Fitting a minibinder to SsrA-binding protein

On one strand of SsrA-binding protein from a Myxococcales bacterium sits a phenylalanine that meets three side chains from two helices of our starting design, a three-helix minibinder of 64 residues.

Target sequence: MSKKAKKSGASNPTVENRRARHNYAIQSDLEAGVALVGSEVKSIRAGQVSLAESYCFFVGDELFLIGARIEPWKPGGGHHNHVPDRRRKLLLHRRELDRLQKATQRDGLFIVPLKLYFKGGRVKILIGIGRSKNQRDKRADVKDRDAKRMIARVLKRGG

Starting binder: EDIQYEYMQEMFKQLKKYNVTDDKEIIKQFKIFDIFFKKGLSAEEFKEFLEEFYEAVIEEEKKQ

Predicted structure:
């Protein structure tokens, strides 16, 4: 079931990643560009995008948005459509990429998308750098078997 | 604080060790990370789970 932002269909929707704000203590953020194709931009304008299970991840020296879902643009019929959850390159200055790479490799911080929006007619993404929030949970109740069962369900092949 | 650093380092090592390049598989590791970290498990327990999981997948492929 996709999360569709039911906002006015006008230009300039903002898509928030509320799960990221709930799960992470954000220490800093910065704005990046996103390498998109035309069908993706159209779907984003219609609010048909989800960031809920997405992350930013380095492949070599480049940073990618992975796991973000941009619904196919339905008037296109699928022939010239995008893969909904393809990896997308994030566009940042070299000094910003160096800083992010140090943050994740040296300090063990997450890089997560916080929101996606339009600025000057182009799609921008705010990415946050932060730590996972510890949920108050009894460590004595954390059973190896329970964790393995939850993970098995997550890893179950749905296709 | 250094537990999250240890988790992150272990995740990177496991991705490299098992040549995990598919985004869906990388995201699974982030999800496993979150599950283990939120339940208060150690980075060593996270490491051992990932090793057992991938070794079992490899051994199952050899049987076929």
């Amino acid at each position: 079931m996709s999360k569709k932002a039911k906002k006015s269909g006008a230009s300039n929707p903002t898509v928030e990643n509320r799960r990221a704000r709930h799960n992470y203590a954000i220490q800093s953020d910065l704005e990046a560009g996103v390498a998109l194709v035309g069908s993706e931009v159209k779907s984003i304008r219609a609010g048909q995008v989800s960031l809920a299970e997405s992350y930013c991840f380095f492949v070599g020296d480049e940073l990618f948005l992975i796991g973000a879902r941009i619904e196919p643009w339905k008037p296109g019929g699928g022939h010239h459509n995008h893969v909904p959850d393809r990896r997308r390159k994030l566009l940042l200055h070299r000094r910003e990429l160096d800083r992010l790479q140090k943050a994740t490799q040296r300090d063990g911080l997450f890089i997560v998308p916080l929101k996606l929006y339009f600025k000057g007619g182009r799609v921008k993404i705010l990415i946050g750098i932060g730590r996972s929030k510890n949920q108050r949970d009894k460590r004595a109740d954390v059973k190896d078997r329970d964790a393995k069962r939850m993970i098995a369900r997550v890893l179950k092949r749905g296709g | 604080e250094d537990i999250q650093y240890e988790y992150m380092q272990e995740m990177f090592k496991q991705l490299k060790k098992y040549n995990v390049t598919d985004d869906k598989e990388i995201i699974k590791q982030f999800k496993i990370f979150d599950i283990f970290f939120k339940k208060g498990l150690s980075a060593e327990e996270f490491k051992e789970f990932l090793e057992e999981f991938y070794e079992a997948v490899i051994e199952e492929e050899k049987k076929q």

That residue is the target's Phe57, which forms a largely nonpolar surface with Tyr55, Ile66 and Phe110. The binder's second and third helices also lie against a target helix carrying Ile151 and Leu155.

All structures and outcomes here are computed predictions about the interface, not measurements. Each round alters the template, meaning the best design so far.

Round 1. With E1I, Q4E and I32L, the binder is predicted to hold the target far less firmly. In the template, Glu1 makes a backbone hydrogen bond to target Arg131, Gln4 bonds to the backbone of target Gly108 and Ser132, and Ile32 rests on target Ile151 and Leu155. Glutamate lacks glutamine's hydrogen bond donor, which may matter, but the variant cannot be placed reliably and no single change can be blamed.

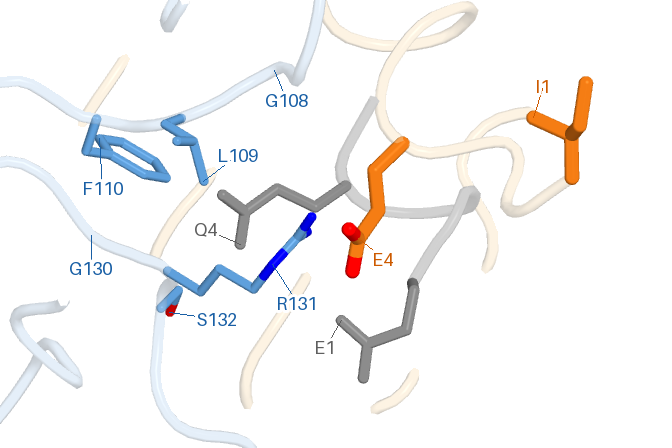
Q4E and E1I laid onto the earlier pose near target Gly108, Arg131 and Ser132, with old side chains gray, new ones orange and target residues blue. In every panel, a dashed line is a polar contact in that particular model; a bond that most other predictions lack is treated as absent in the text.

Round 2. D23P likely makes a much poorer binder than the template. Asp23, early in the binder's second helix, touches target Ile66 and forms a salt bridge with target Arg87. Proline removes the charge and constrains the backbone, and either could explain why no dependable complex emerges.

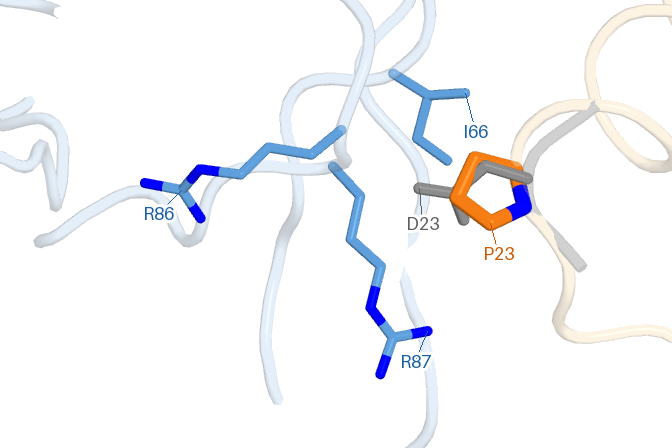
D23P beside target Ile66 and Arg87.

Round 3. For the Q4S variant, predicted binding is weaker than the template's. Serine can still form hydrogen bonds, but is probably too short to reach the target backbone or lie along target Phe110 and Arg131 as glutamine does. Its own contacts are uncertain.

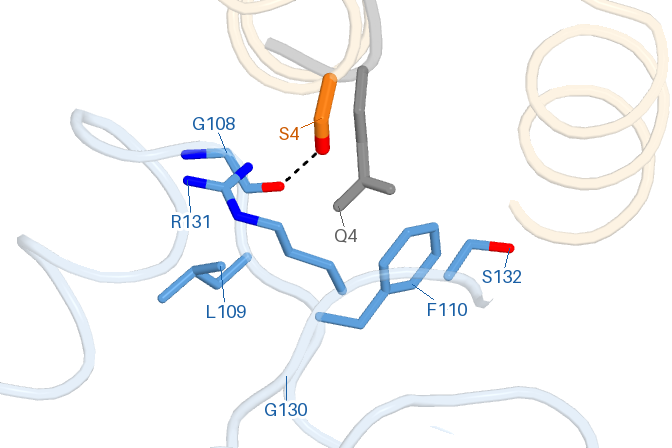
Q4S with target Gly108, Phe110, Arg131 and Ser132.

Round 4. Relative to the template, M8I, F30I and K31Y seem to strongly disfavor the modelled complex. Binder Met8 covers target Gly108 and Phe110, binder Phe30 nestles among target Tyr55, Phe57 and Phe110, and binder Lys31 pairs with target Glu53. Giving up a central ring and a salt bridge together is plausibly costly, though there is no trustworthy pose to check.

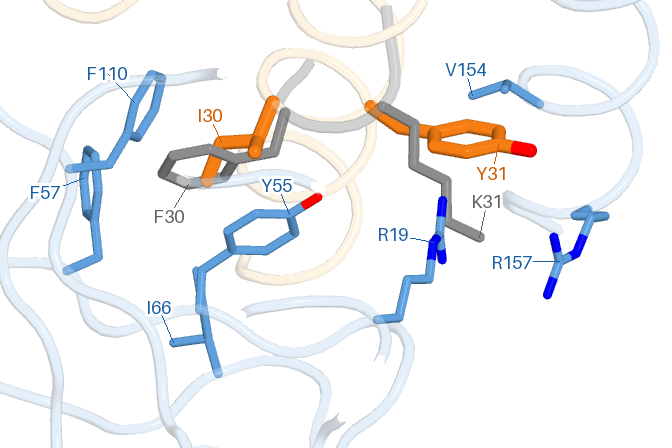
F30I and K31Y near target Tyr55, Phe57, Phe110 and Val154.

Round 5. The K24F change is predicted to hurt binding badly. Lys24, on the binder's second helix, only grazes target Asp85, yet with phenylalanine there the binder finds no convincing position. So slight a contact does not explain the loss.

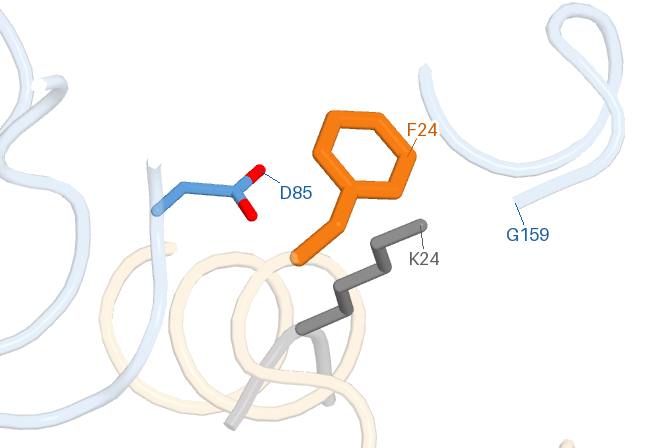
K24F with target Asp85 and Gly159.

Round 6. With Q4Y, computed binding weakens sharply. The binder's placement is again uncertain. Since both a smaller and a bulkier residue do worse, glutamine's slim shape and amide tip appear to suit the space by target Gly108 and Ser132 in this template.

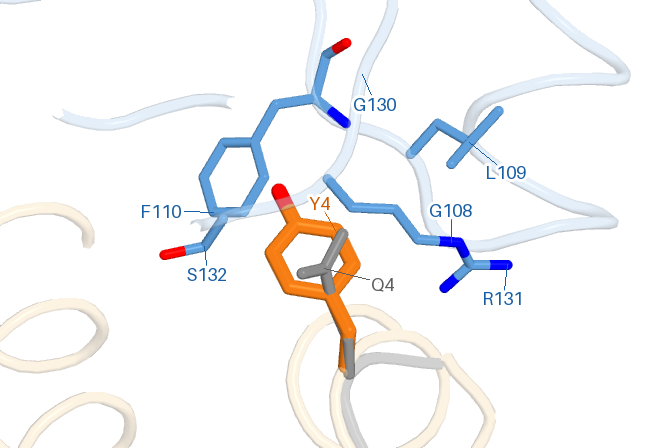
Q4Y laid onto the earlier pose, near target Gly108, Phe110 and Ser132.

Round 7. With M8L, D23G and F36M, the binder is expected to grip the target far more loosely. These positions touch three parts of the target: Gly108 and Phe110, Ile66 and Arg87, and Ile151. Glycine forfeits the salt bridge and tends to loosen helices, making it a suspect, but the new contacts are unresolved and the other changes may contribute.

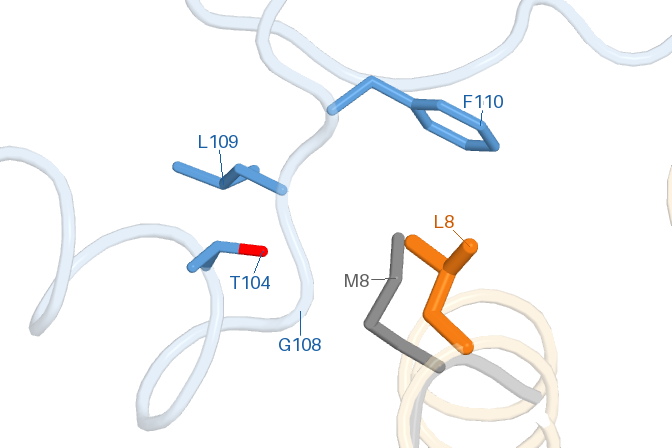
M8L laid onto the earlier pose, beside target Gly108 and Phe110.

Round 8. F33Q likely gives a better binder than the template. On the second helix, glutamine leans on target Phe110 as phenylalanine did, so this contact does not need a ring. Binder Tyr5 gains contact with target Asp107 and binder Lys31 settles against target Glu53, while binder Ile32 leaves target Leu155. The slimmer side chain may let the helices seat more comfortably. This variant becomes the template.

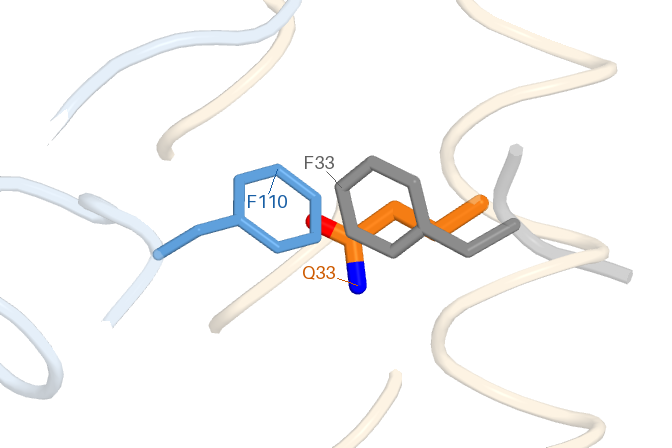
F33Q beside target Phe110.

Round 9. For the variant with Y5K, F12Y and L15V, predicted binding is stronger than the template's. All three lie on the first helix. Lys5 keeps the contacts with target Arg106 and Asp107, and Val15 stays on target Phe57. Where Phe12 met only target Gln105, Tyr12 also reaches target Phe57, Phe58 and Thr104 and hydrogen bonds to the Phe58 backbone. Its added hydroxyl is an appealing explanation, although this round does not isolate it. Elsewhere, binder Met11 picks up target Phe57, binder Gln9 moves its hydrogen bond from target Gln105 to Arg106, and binder Gln4 and Thr21 lose bonds to target Ser132 and Arg87, respectively. All three changes join the template.

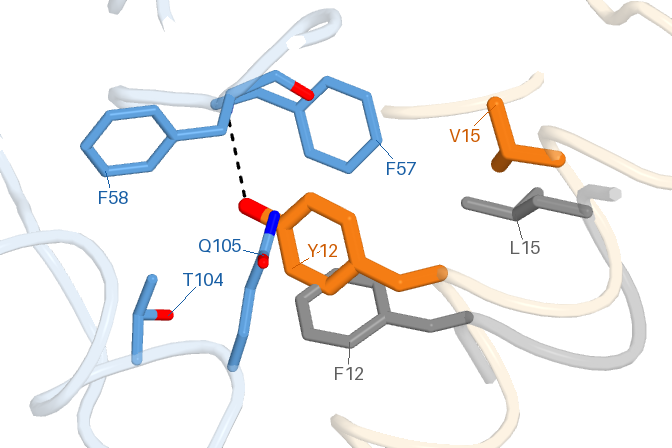
F12Y and L15V with target Phe57, Phe58, Thr104 and Gln105.

Round 10. Relative to the template, D23E, K28L and L41F seem to disfavor complex formation in the prediction. Glu23 preserves the salt bridge to target Arg87. However, Lys28 lay along target Val154 and Leu155, whereas Leu28 only brushes target Ala147 and Met150, and Phe41 loses that loop position's already faint contacts. Binder Ile35 and Lys39 each shed a contact too, suggesting a looser fit against the target helix.

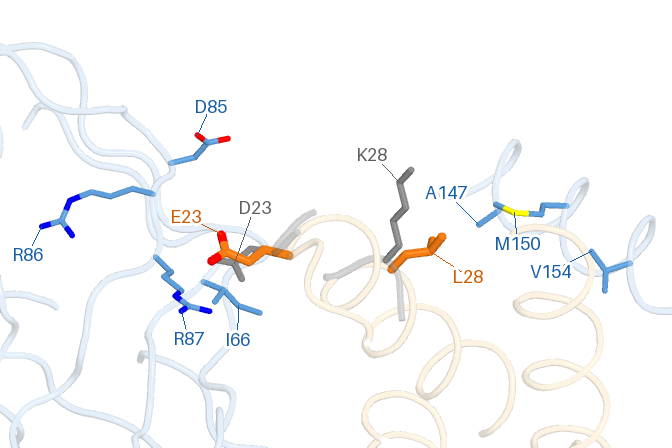
K28L and D23E with target Ile66, Arg87, Met150 and Val154.

Round 11. The K38S change is predicted to be neutral for binding. Lys38, late in the second helix, just skims target Gln135, and serine skims the same loop. There appears to be little to lose here, and the template keeps its lysine.

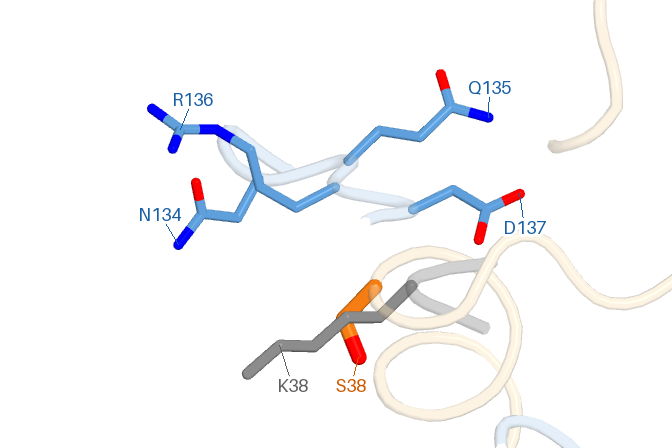
K38S near target Asn134, Gln135 and Arg136.

Round 12. With A56L, computed binding holds steady. Neither alanine nor leucine makes a lasting target contact from this spot on the third helix, so the extra nonpolar surface presumably goes unused. The change is not kept.

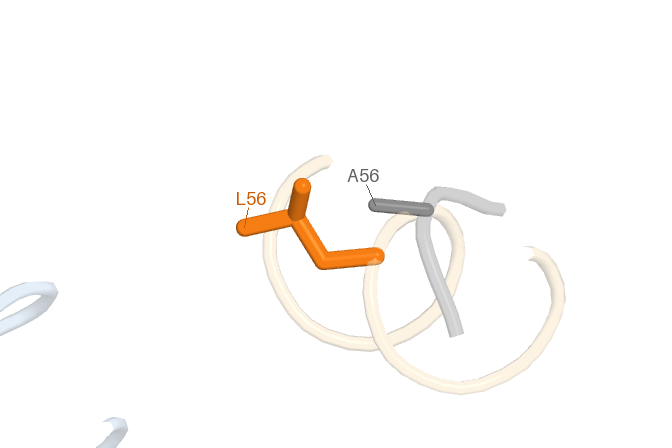
A56L, with no target residue close enough to draw.

Round 13. With Q4R, K28R and F49Y, the binder is predicted to hold the target about as firmly. Gln4 has only glancing contacts by now, and Arg4 bonds to the backbone of target Ser132 and Asn134. Arg28 keeps lysine's contacts and adds a bond to the backbone of target Val154, while Tyr49 stays on target Ile151. The new hydrogen bonds may merely repay the cost of taking polar groups out of water. The template stands.

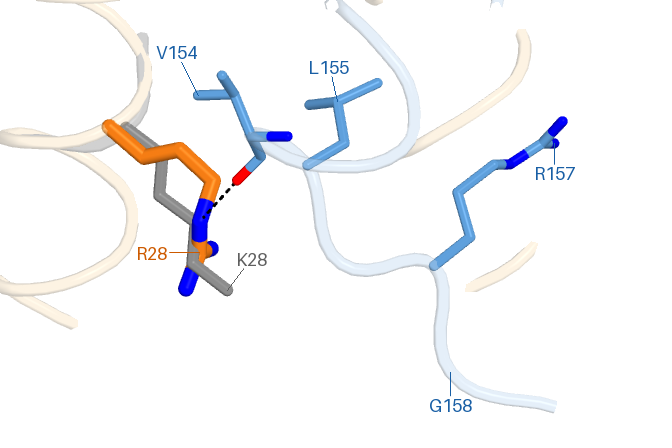
K28R beside target Val154 and Leu155.

Round 14. Y12F, F36S and F37M together likely make a far poorer binder than the template. Phe12 lacks tyrosine's hydroxyl, and the other changes remove rings that rested on target Ile151 and Asn134. The binder shifts, leaving none of the three in steady contact, and its Lys28, Asp34 and Ile35 lose contacts as well. Earlier templates docked with Phe12, so the missing hydroxyl is unlikely to be the whole story.

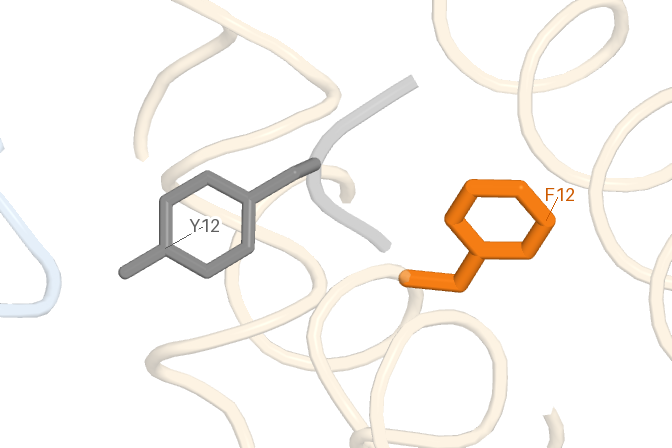
Y12F with the old binder laid onto the new pose and no target residue close enough to draw.

Round 15. For the variant with Y12R, K28R and K38R, modelled binding is weaker than the template's. Arg12 bonds to target Thr104 and still touches Gln105, but gives up target Phe57 and Phe58. Binder Met11 and Val15 also leave Phe57, and binder Gln9 loses its hydrogen bond. Since Arg28 keeps its contacts and Arg38 gains one with target Asn134, the first helix is the likelier source of the loss.

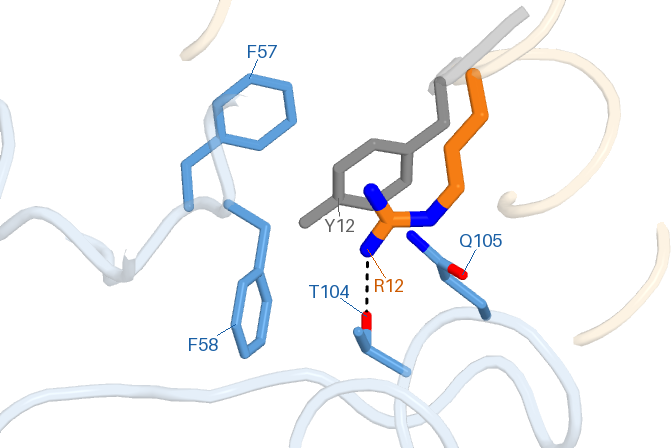
Y12R with target Phe57, Phe58, Thr104 and Gln105.

Round 16. Relative to the template, D23G, I27K and I35P are predicted to strongly disfavor complex formation. No reliable pose results, and each change has a possible cost. Glycine drops the salt bridge to target Arg87, lysine brings a charge to where Ile27 met target Tyr55 and Ile66, and proline may kink the second helix where Ile35 met target Ala147, Met150 and Ile151.

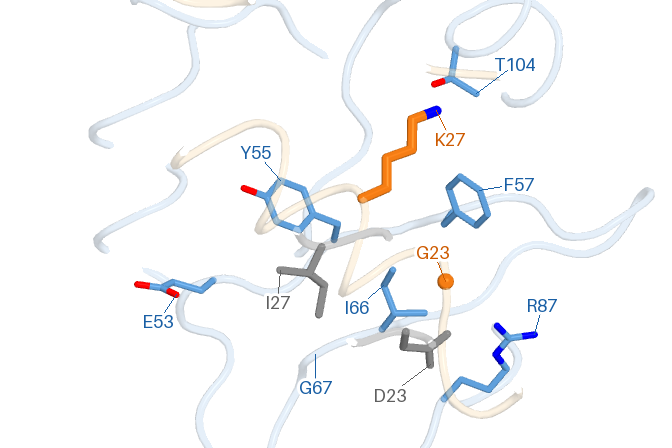
I27K and D23G laid onto the earlier pose, near target Tyr55, Ile66 and Arg87.

Round 17. The E52I change is expected to hurt binding severely. Glu52, on the third helix, paired with target Lys148 in the starting design but has no persistent target contact in the template. The contacts therefore do not explain why this variant cannot be placed with confidence.

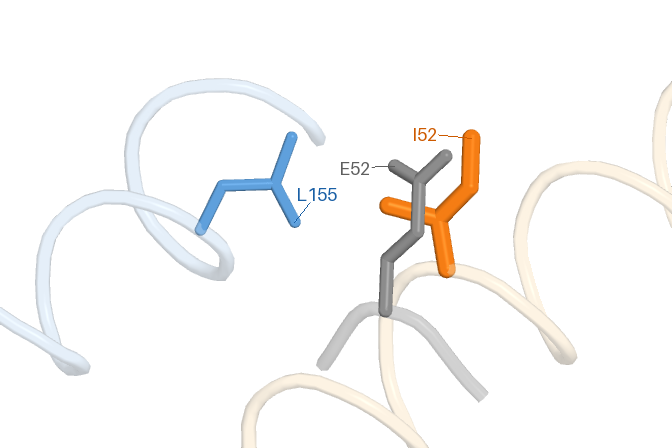
E52I near target Leu155.

The best design overall comes from round 9 and carries Y5K, F12Y, L15V and F33Q. It is predicted to bind far better than the start, through a confidently modelled interface.

Final binder: EDIQKEYMQEMYKQVKKYNVTDDKEIIKQFKIQDIFFKKGLSAEEFKEFLEEFYEAVIEEEKKQ

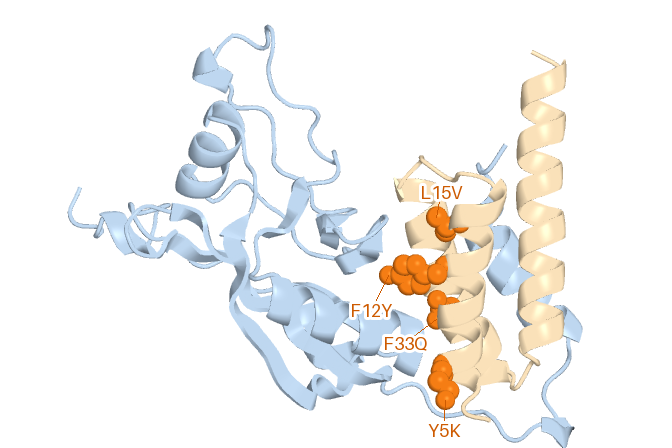
The final complex, with the target pale blue, the binder pale orange and side chains that differ from the start as orange spheres.

What does this target want? The predictions favor nonpolar cover for its Tyr55, Phe57, Ile66 and Phe110, supplied by binder Met8, Met11, Val15, Ile26, Ile27 and the aromatic Phe30. Around that patch they favor polar groups: glutamine over phenylalanine at binder position 33, probably a tyrosine at 12 that reaches the target backbone, an acid at 23 facing target Arg87, and a lysine at 31 facing target Glu53. Against the target helix, the favored design places nonpolar Ile35, Phe36, Phe49 and Phe53, along with a long, basic side chain at 28.

The predictions argue against proline at binder position 23, serine or tyrosine at 4, and greasy replacements for Lys24 or Glu52, even though those two scarcely meet the target. Grouped changes also suggest keeping glycine and proline out of the second helix and preserving the rings at 30, 36 and 37. Positions 38 and 56 tolerate the single changes tried, with no predicted gain.